Client: Our target surface is mixed. A greasy helix face lies beside a loop that carries lysines, a phenylalanine and exposed backbone polar groups. A binder has to bury the grease without leaving those polar groups unsatisfied. The target is an AMP-binding protein from Bacillota, possibly one domain of it.
Target sequence: MVDIFEEQVRKNPNNIAVIYEKERLTYRELNEKANILAQKLRGMGIKPDDFVAIAAQKSLEMVIGILGVIKAGGAYVPIDPKYPQERILYILSDCKPKSFINI
The binder is a nanobody, numbered sequentially along the chain.
Starting nanobody: QVQLVESGGGLVQAGGSLRLSCAASGFTSSLAMYHWYRQAPGKEREWVAAILVAFGTTHYADSVKGRFTISRDNAKNTVYLQMNSLKPEDTAVYYCNVEILVSRYEVKDYWGQGTQVTVSS

Backbone model:
């Protein structure tokens, strides 16, 4: 998936990659934001089986977060903002994430 | 106001051990994850270990796995880093960091001032 995305960035950097409500990002903009997050996560030595918990609304921020984690080679776990604390704790006990992030 | 204070650093010979402490104040949350980072002069900061408060789940960088142990004393709100079999390459300022989920949408992180560890050969 990330290889296909990066190919689009090379071919069509100024095309709109994502639209959510009234906000939009081009392939270049999305790639730049995702790379910043990916660099932070690589500094932690994230590996294919490492989970990173993403605390973000359904939005462009969630897309940036997912791409950043995948670019770093890890796995993402979305934290649904509507979950009560007990549910969040259950998810954390199950997935055992290496870091919390929000965008 | 959240504060993290590291202690326990010092000078030790290679093969020796040190125990670092990170005393936290100004918050209490099970939705917190502590990290240890280190930075040698002129180098980028390097992640070392993590512990999730809620369950005591731990993670380690490959360079320290098997030698370092992160732990937490819930009663003291203090995180420890037990460093065994120390090498000169472990020489650095060690920083404590905490990531706190303060609302369902927000993660805040805080840093301590650091404690120096020097490992001589």
């Amino acid at each position: 998936m990330v290889d296909i995305f990066e190919e689009q960035v090379r071919k069509n950097p100024n095309n709109i990659a994502v639209i959510y409500e009234k906000e939009r990002l081009t392939y270049r903009e999305l790639n730049e934001k995702a790379n910043i997050l990916a660099q932070k996560l690589r500094g932690m030595g994230i590996k294919p089986d490492d989970f990173v918990a993403i605390a973000a609304q359904k939005s462009l921020e969630m897309v940036i977060g997912i791409l950043g984690v995948i670019k770093a080679g890890g796995a993402y776990v979305p934290i649904d903002p509507k979950y009560p604390q007990e549910r969040i704790l259950y998810i954390l006990s199950d997935c055992k994430p290496k870091s919390f992030i929000n965008i | 106001q959240v504060q993290l204070v590291e202690s326990g650093g010092g000078l030790v010979q290679a093969g020796g051990s040190l125990r670092l402490s990170c005393a936290a104040s100004g918050f209490t949350s099970s939705l917190a994850m502590y990290h240890w980072y280190r930075q040698a002069p002129g180098k980028e900061r390097e992640w070392v270990a993590a512990i999730l408060v809620a369950f005591g789940t731990t993670h380690y960088a490959d360079s320290v796995k098997g030698r370092f142990t992160i732990s937490r004393d819930n009663a003291k709100n203090t995180v420890y880093l037990q460093m065994n079999s120390l090498k000169p390459e472990d020489t650095a300022v060690y920083y404590c960091n905490v990531e706190i989920l303060v609302s369902r949408y927000e993660v805040k992180d805080y840093w301590g001032q650091g404690t120096q560890v020097t490992v001589s050969s």

Consultant: One caution covers everything here: nothing has been measured in a lab, so the structures are computed, and each effect is judged by how a structure prediction model scores the interface. In the starting model, CDR1 and CDR2 cover the target's helix leucines, Leu89 and Leu92. CDR3 lies along its Phe100 loop, where the binder's Glu99 hydrogen-bonds to Ser99 and to the backbone of Phe100. The start is our first template.

Client: Take CDR2 first. What does Leu52 to Met do?

Consultant: This design scores above the template and replaces it. Leu52 packs on the target's Leu92 and Phe100, while Met52 keeps only the Leu92 contact. The listed contacts therefore don't explain the gain, though methionine's flexible, greasy side chain does suit this surface.

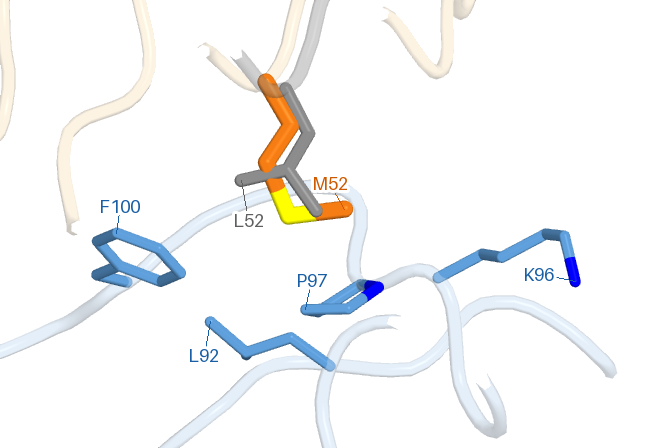
Leu52 to Met in close-up, old side chain gray, new one orange, and target residues Leu92, Lys96, Pro97 and Phe100 blue. The close-ups each come from a single predicted structure, whose polar contacts are dashed; the discussion ignores those that don't recur across predictions.

Client: In CDR3, what about Glu99 to Asn?

Consultant: It is predicted to be very harmful, so the Met52 template stays. Glu99 hydrogen-bonds to the target's Ser99 and the backbone of Phe100, and also packs on that ring. With Asn99, the model finds no reliable placement. Asparagine is polar too, but shorter, and probably cannot reach both partners.

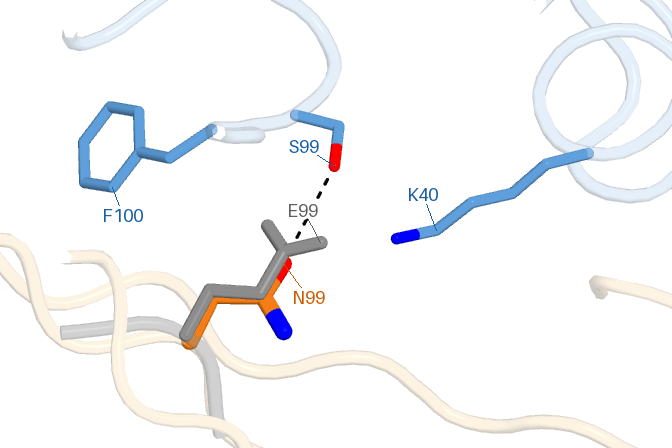
Glu99 to Asn, shown with target residues Lys40, Ser99 and Phe100.

Client: Now a pair: Leu31 to Ala in CDR1 and Arg104 to Gln in CDR3.

Consultant: Together they are predicted to impair binding, and the template is kept. Leu31 packs on the target's Ile88 and Leu89; Ala31 makes only faint contact there. Gln104 gains packing on Pro81, where Arg104 has no steady contact, but the binder's His59 loses its packing on Pro97. The smaller residue 31 likely buries less grease, though the pair can't be separated.

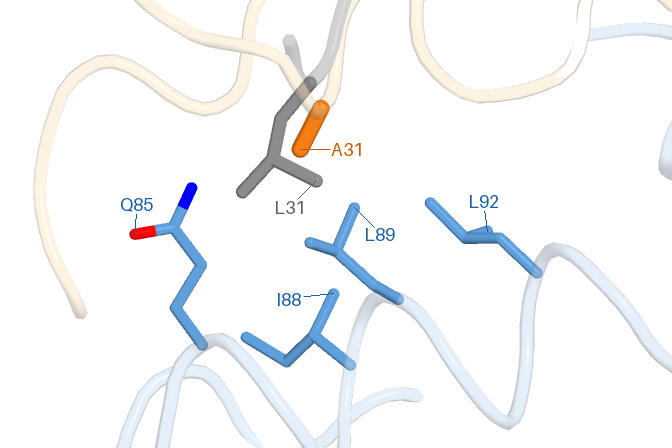
Leu31 to Ala, shown with target residues Gln85, Ile88, Leu89 and Leu92.

Client: And a larger residue there: Leu31 to Tyr, along with Tyr105 to Phe in CDR3?

Consultant: This design also scores below the template, which stays. Tyr31 gains a hydrogen bond to the target's Gln85 and still packs on Leu89, but gives up Ile88. Phe105 packs on Gln57 and Pro81 just as Tyr105 does, and His59 again loses Pro97. Perhaps the new hydrogen bond doesn't repay the lost greasy contact; which substitution costs more is unknown.

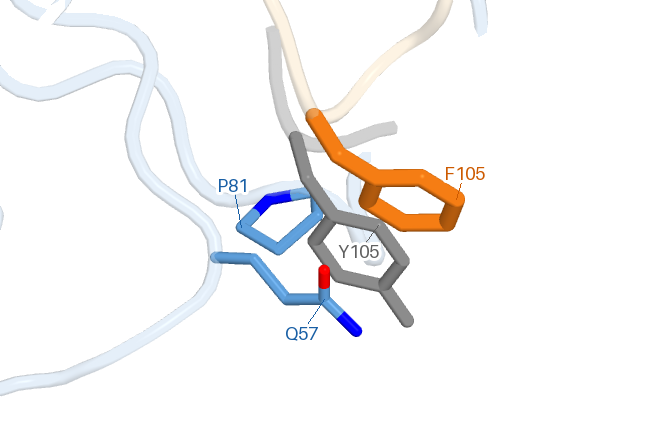
Tyr105 to Phe, shown with target residues Gln57 and Pro81.

Client: Back to Glu99, this time to Gln.

Consultant: It is predicted to be harmless, with a score level with the template's, so nothing changes. Gln99 keeps both hydrogen bonds, to Ser99 and the Phe100 backbone, and the packing on Phe100. Glutamine is about as long as glutamate, so here reach seems to matter more than charge.

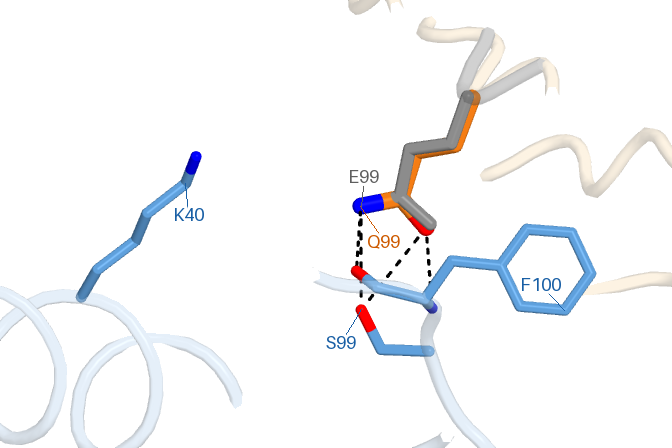
Glu99 to Gln, shown with target residues Lys40, Ser99 and Phe100.

Client: What if Met33, in CDR1, becomes Ala?

Consultant: Predicted affinity decreases sharply, and the template holds. Met33 packs on a run of four target residues, Pro97 to Phe100. Once it is cut back to alanine, the modelled complex loses its dependable pose. The likely reason is size: alanine is too small to fill that space.

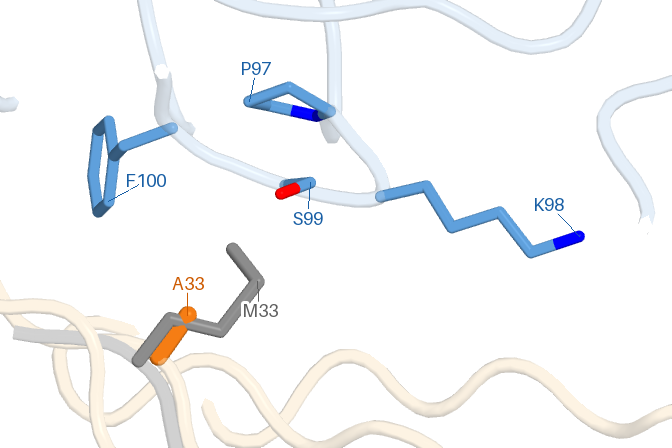
Met33 to Ala, shown with target residues Pro97, Lys98, Ser99 and Phe100.

Client: In CDR3, Leu101 to Tyr?

Consultant: That is predicted to be strongly harmful, and the template stands. Leu101 packs on the target's Phe100. Tyr101 leaves the model without a trustworthy arrangement, perhaps because the bulkier, more polar ring is hard to accommodate.

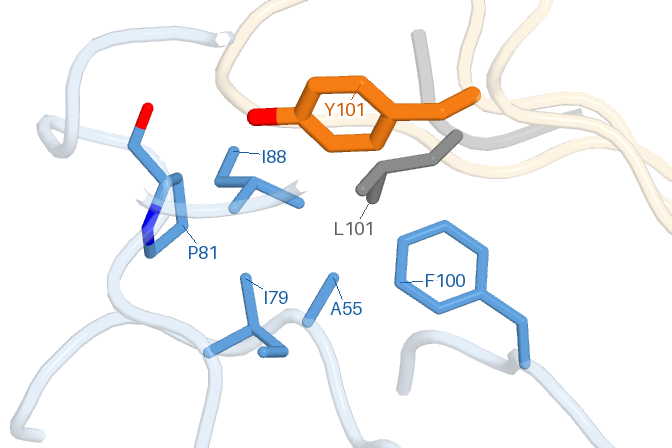
Leu101 to Tyr, shown with target residues Ala55, Ile79, Pro81, Ile88 and Phe100.

Client: Next, two CDR2 substitutions together: Met52 to Trp and His59 to Ser.

Consultant: The double design scores far below the template, which is retained. Met52 packs on the target's Leu92. His59 hydrogen-bonds to the backbone of Lys96 and Pro97 and packs on Pro97 and Lys98. Neither replacement has a confidently placed set of contacts. Tryptophan is much bulkier and serine much shorter, so either could be to blame.

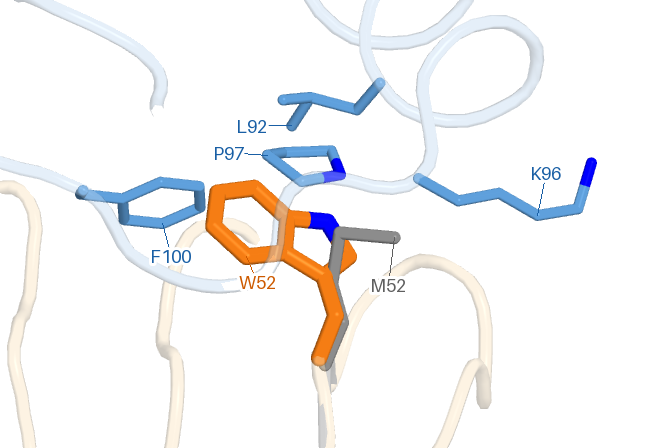
Met52 to Trp, laid onto the earlier design's pose, with target residues Leu92, Lys96, Pro97 and Phe100.

Client: Ala50 sits in CDR2 as well. How about Ala50 to Trp?

Consultant: It is predicted to impair binding severely, so we keep the template. Ala50 only grazes the target's Lys98, yet with Trp50 no convincing pose emerges. Presumably this close-fitting spot has little room for a large ring system.

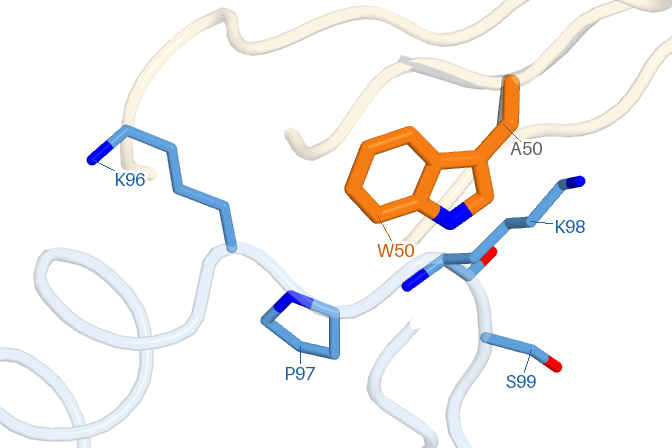
Ala50 to Trp, laid onto the earlier design's pose, with target residues Lys96, Pro97, Lys98 and Ser99.

Client: Would a charge work in CDR1, with Met33 to Asp?

Consultant: This too is predicted to be very harmful; the template is unchanged. Met33's packing on Pro97 to Phe100 gives way to an unreliable model. Lys98 might seem a partner for aspartate, but a short, charged side chain probably pays too much to be buried beside proline and phenylalanine.

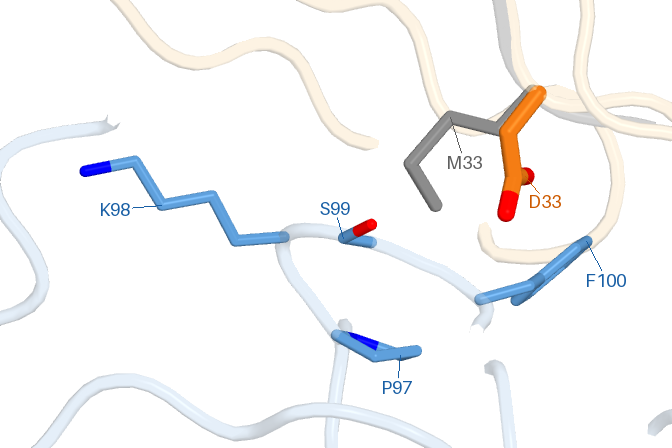
Met33 to Asp, laid onto the earlier design's pose, with target residues Pro97, Lys98, Ser99 and Phe100.

Client: Arg104, in CDR3, to Leu?

Consultant: Predicted affinity falls steeply, and the template remains. Arg104 has no steady contact with the target in this template, and Leu104 yields no confident placement. The contacts don't explain so large a loss.

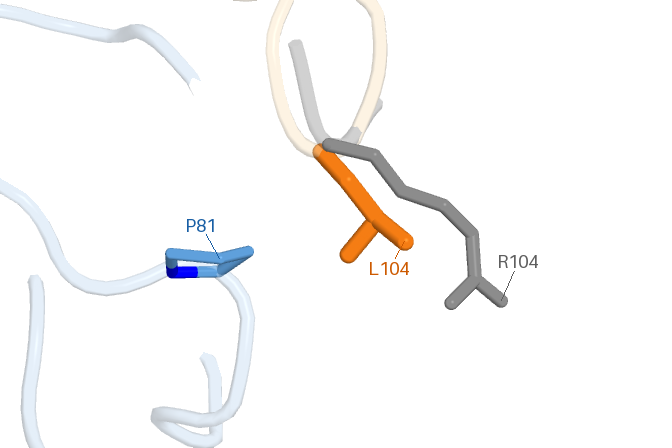
Arg104 to Leu, shown with target residue Pro81.

Client: Another CDR3 pair: Leu101 to Ile and Tyr105 to Arg.

Consultant: This design scores above the template and becomes the new one, carrying Met52, Ile101 and Arg105. Ile101 still packs on the target's Phe100. Arg105 swaps Tyr105's packing on Gln57 and Pro81 for light touches along Ala55 to Gln57 and Pro81, and His59 loses its Pro97 packing. Fewer contacts with a better score is a puzzle, and the credit can't be divided.

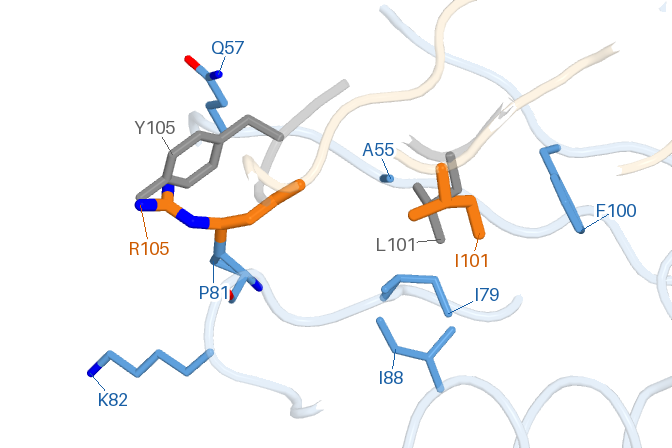
Leu101 to Ile and Tyr105 to Arg, shown with target residues Ala55, Gln57, Ile79, Pro81, Lys82, Ile88 and Phe100.

Client: On that template, Ser30 to Asp in CDR1 with Glu99 to Ile in CDR3?

Consultant: The pair is predicted to be strongly harmful, so the template stays. Ser30 hydrogen-bonds to the target's Gln85, and Glu99 to Ser99 and the Phe100 backbone. The variant has no dependable pose. Isoleucine's side chain cannot hydrogen-bond, which may contribute, but the effect of Asp30 isn't isolated.

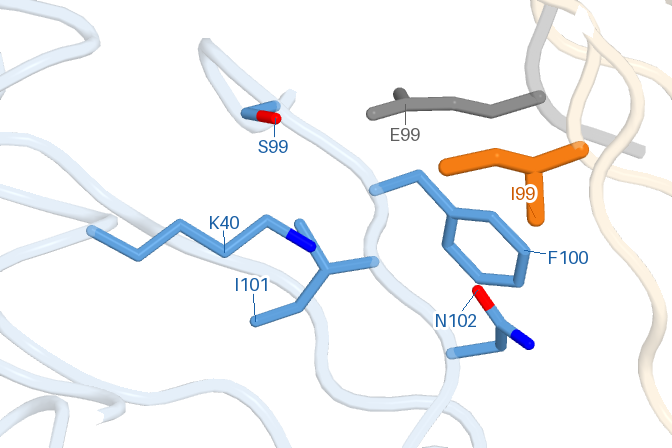
Glu99 to Ile, shown with target residues Lys40, Ser99, Phe100, Ile101 and Asn102.

Client: And Met33 to Ile?

Consultant: Binding is predicted to be about the same, and the template is kept. Ile33 still packs on the target's Ser99 and Phe100 but drops Pro97 and Lys98, while His59 loses its hydrogen bond to the Pro97 backbone. Isoleucine is greasy and fairly large, which may be enough to preserve the fit.

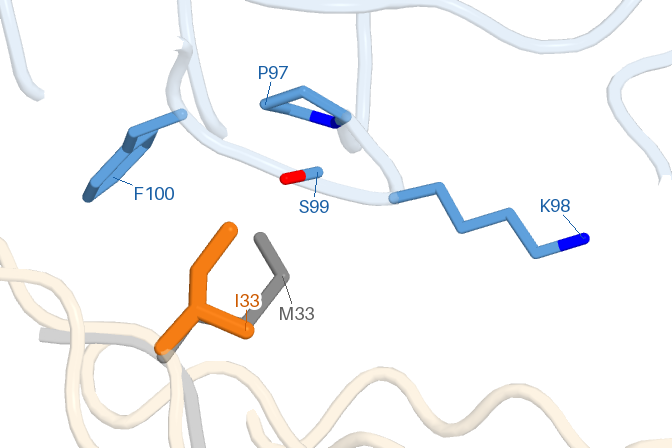
Met33 to Ile, shown with target residues Pro97, Lys98, Ser99 and Phe100.

Client: Does Glu99 to Gln behave the same way on this newer template?

Consultant: No, here it is predicted to be harmful, and Glu99 stays. Gln99 again keeps both hydrogen bonds and the Phe100 packing. His59 even gains packing on Pro97, and the binder's Asp109 a salt bridge with Lys40. These contacts don't account for the drop; the effect evidently depends on the surrounding sequence.

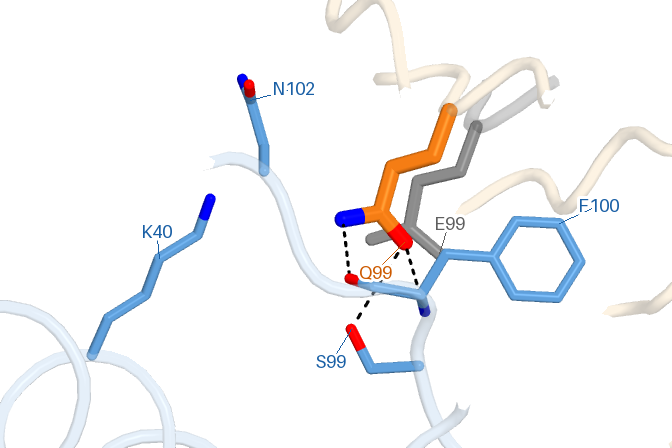
Glu99 to Gln on the newer template, shown with target residues Lys40, Ser99, Phe100 and Asn102.

Client: Let me test CDR2 in reverse: Met52 to Leu.

Consultant: This scores below the template, so Met52 remains. Met52 packs on the target's Leu92 and Pro97; Leu52 keeps Leu92 and trades Pro97 for Phe100, while His59 gains Pro97. Methionine's longer, more flexible chain may suit this patch better, in line with the first comparison.

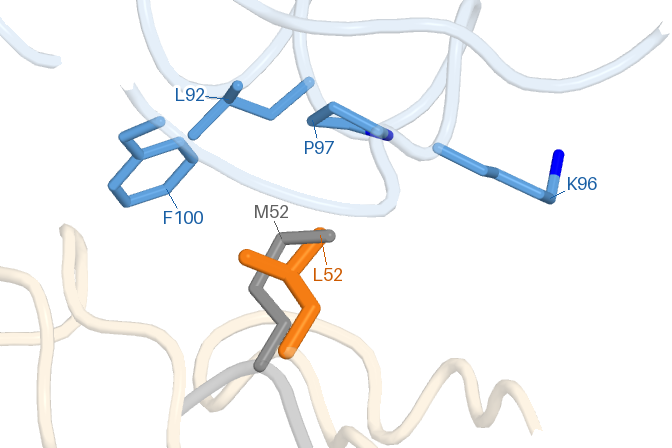
Met52 to Leu, shown with target residues Leu92, Lys96, Pro97 and Phe100.

Client: And Glu106 to Gly, in CDR3?

Consultant: It is predicted to improve binding by a large margin, and it becomes the template. Glu106 merely brushes the target's Ala55; Gly106 lightly touches Ala55 and Pro81. The gains are next door: Ile101 now also packs on Ala55 and Ile88, and Arg104 forms a backbone-to-backbone hydrogen bond with Pro81. Losing a charged side chain that did little may let the loop settle closer.

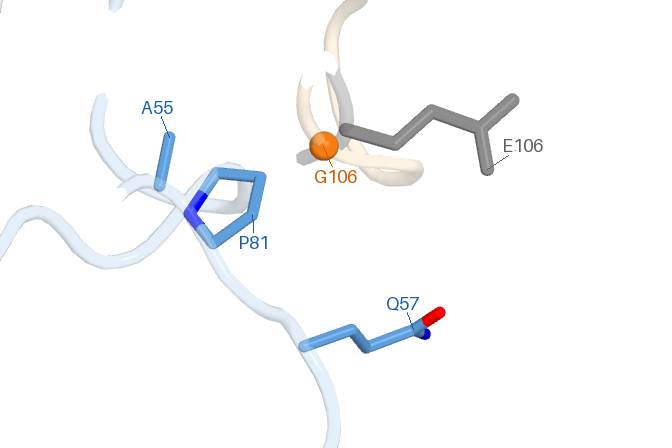
Glu106 to Gly, shown with target residues Ala55, Gln57 and Pro81.

Client: So which design finishes best?

Consultant: That one, with Met52, Ile101, Arg105 and Gly106. It scores far above the start, and its modelled interface is confident.
Final nanobody: QVQLVESGGGLVQAGGSLRLSCAASGFTSSLAMYHWYRQAPGKEREWVAAIMVAFGTTHYADSVKGRFTISRDNAKNTVYLQMNSLKPEDTAVYYCNVEIIVSRRGVKDYWGQGTQVTVSS

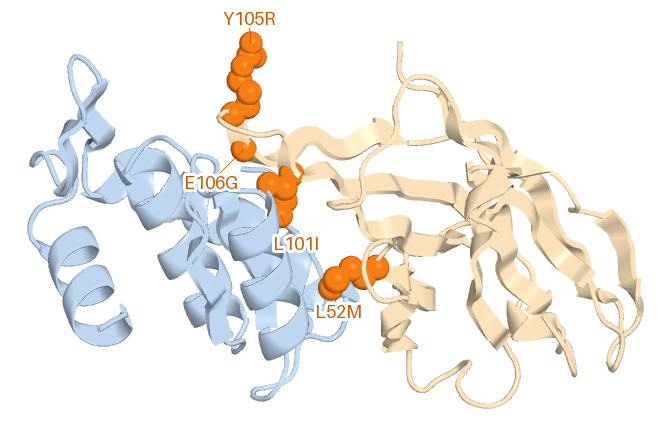
The whole final complex, target pale blue and binder pale orange, with side chains that differ from the start as orange spheres.

Client: What does this target want from a binder, then?

Consultant: The predictions favor greasy side chains of the right size against the helix and the Phe100 loop. Position 33 wants methionine or isoleucine, not alanine or aspartate. Position 52 prefers methionine to leucine; tryptophan fails there, though only alongside a change at His59. Leucine at 31 looks worth keeping, but both its replacements came in pairs. At 101, isoleucine works in company with Arg105, while tyrosine does not fit.

Position 99 needs a side chain long enough to hydrogen-bond to Ser99 and the Phe100 backbone. Glutamate is the safer choice, since glutamine is harmless in one template and harmful in another; asparagine fails. His59 makes similar backbone hydrogen bonds to Lys96 and Pro97, so it is sensible to keep, though it is never tested alone.

Avoid bulk at position 50. Leave Arg104 in place, even though its side chain shows little steady contact. At 106, glycine is strongly favored over glutamate, a reminder that a residue barely touching the target can still shape how its neighbors meet it.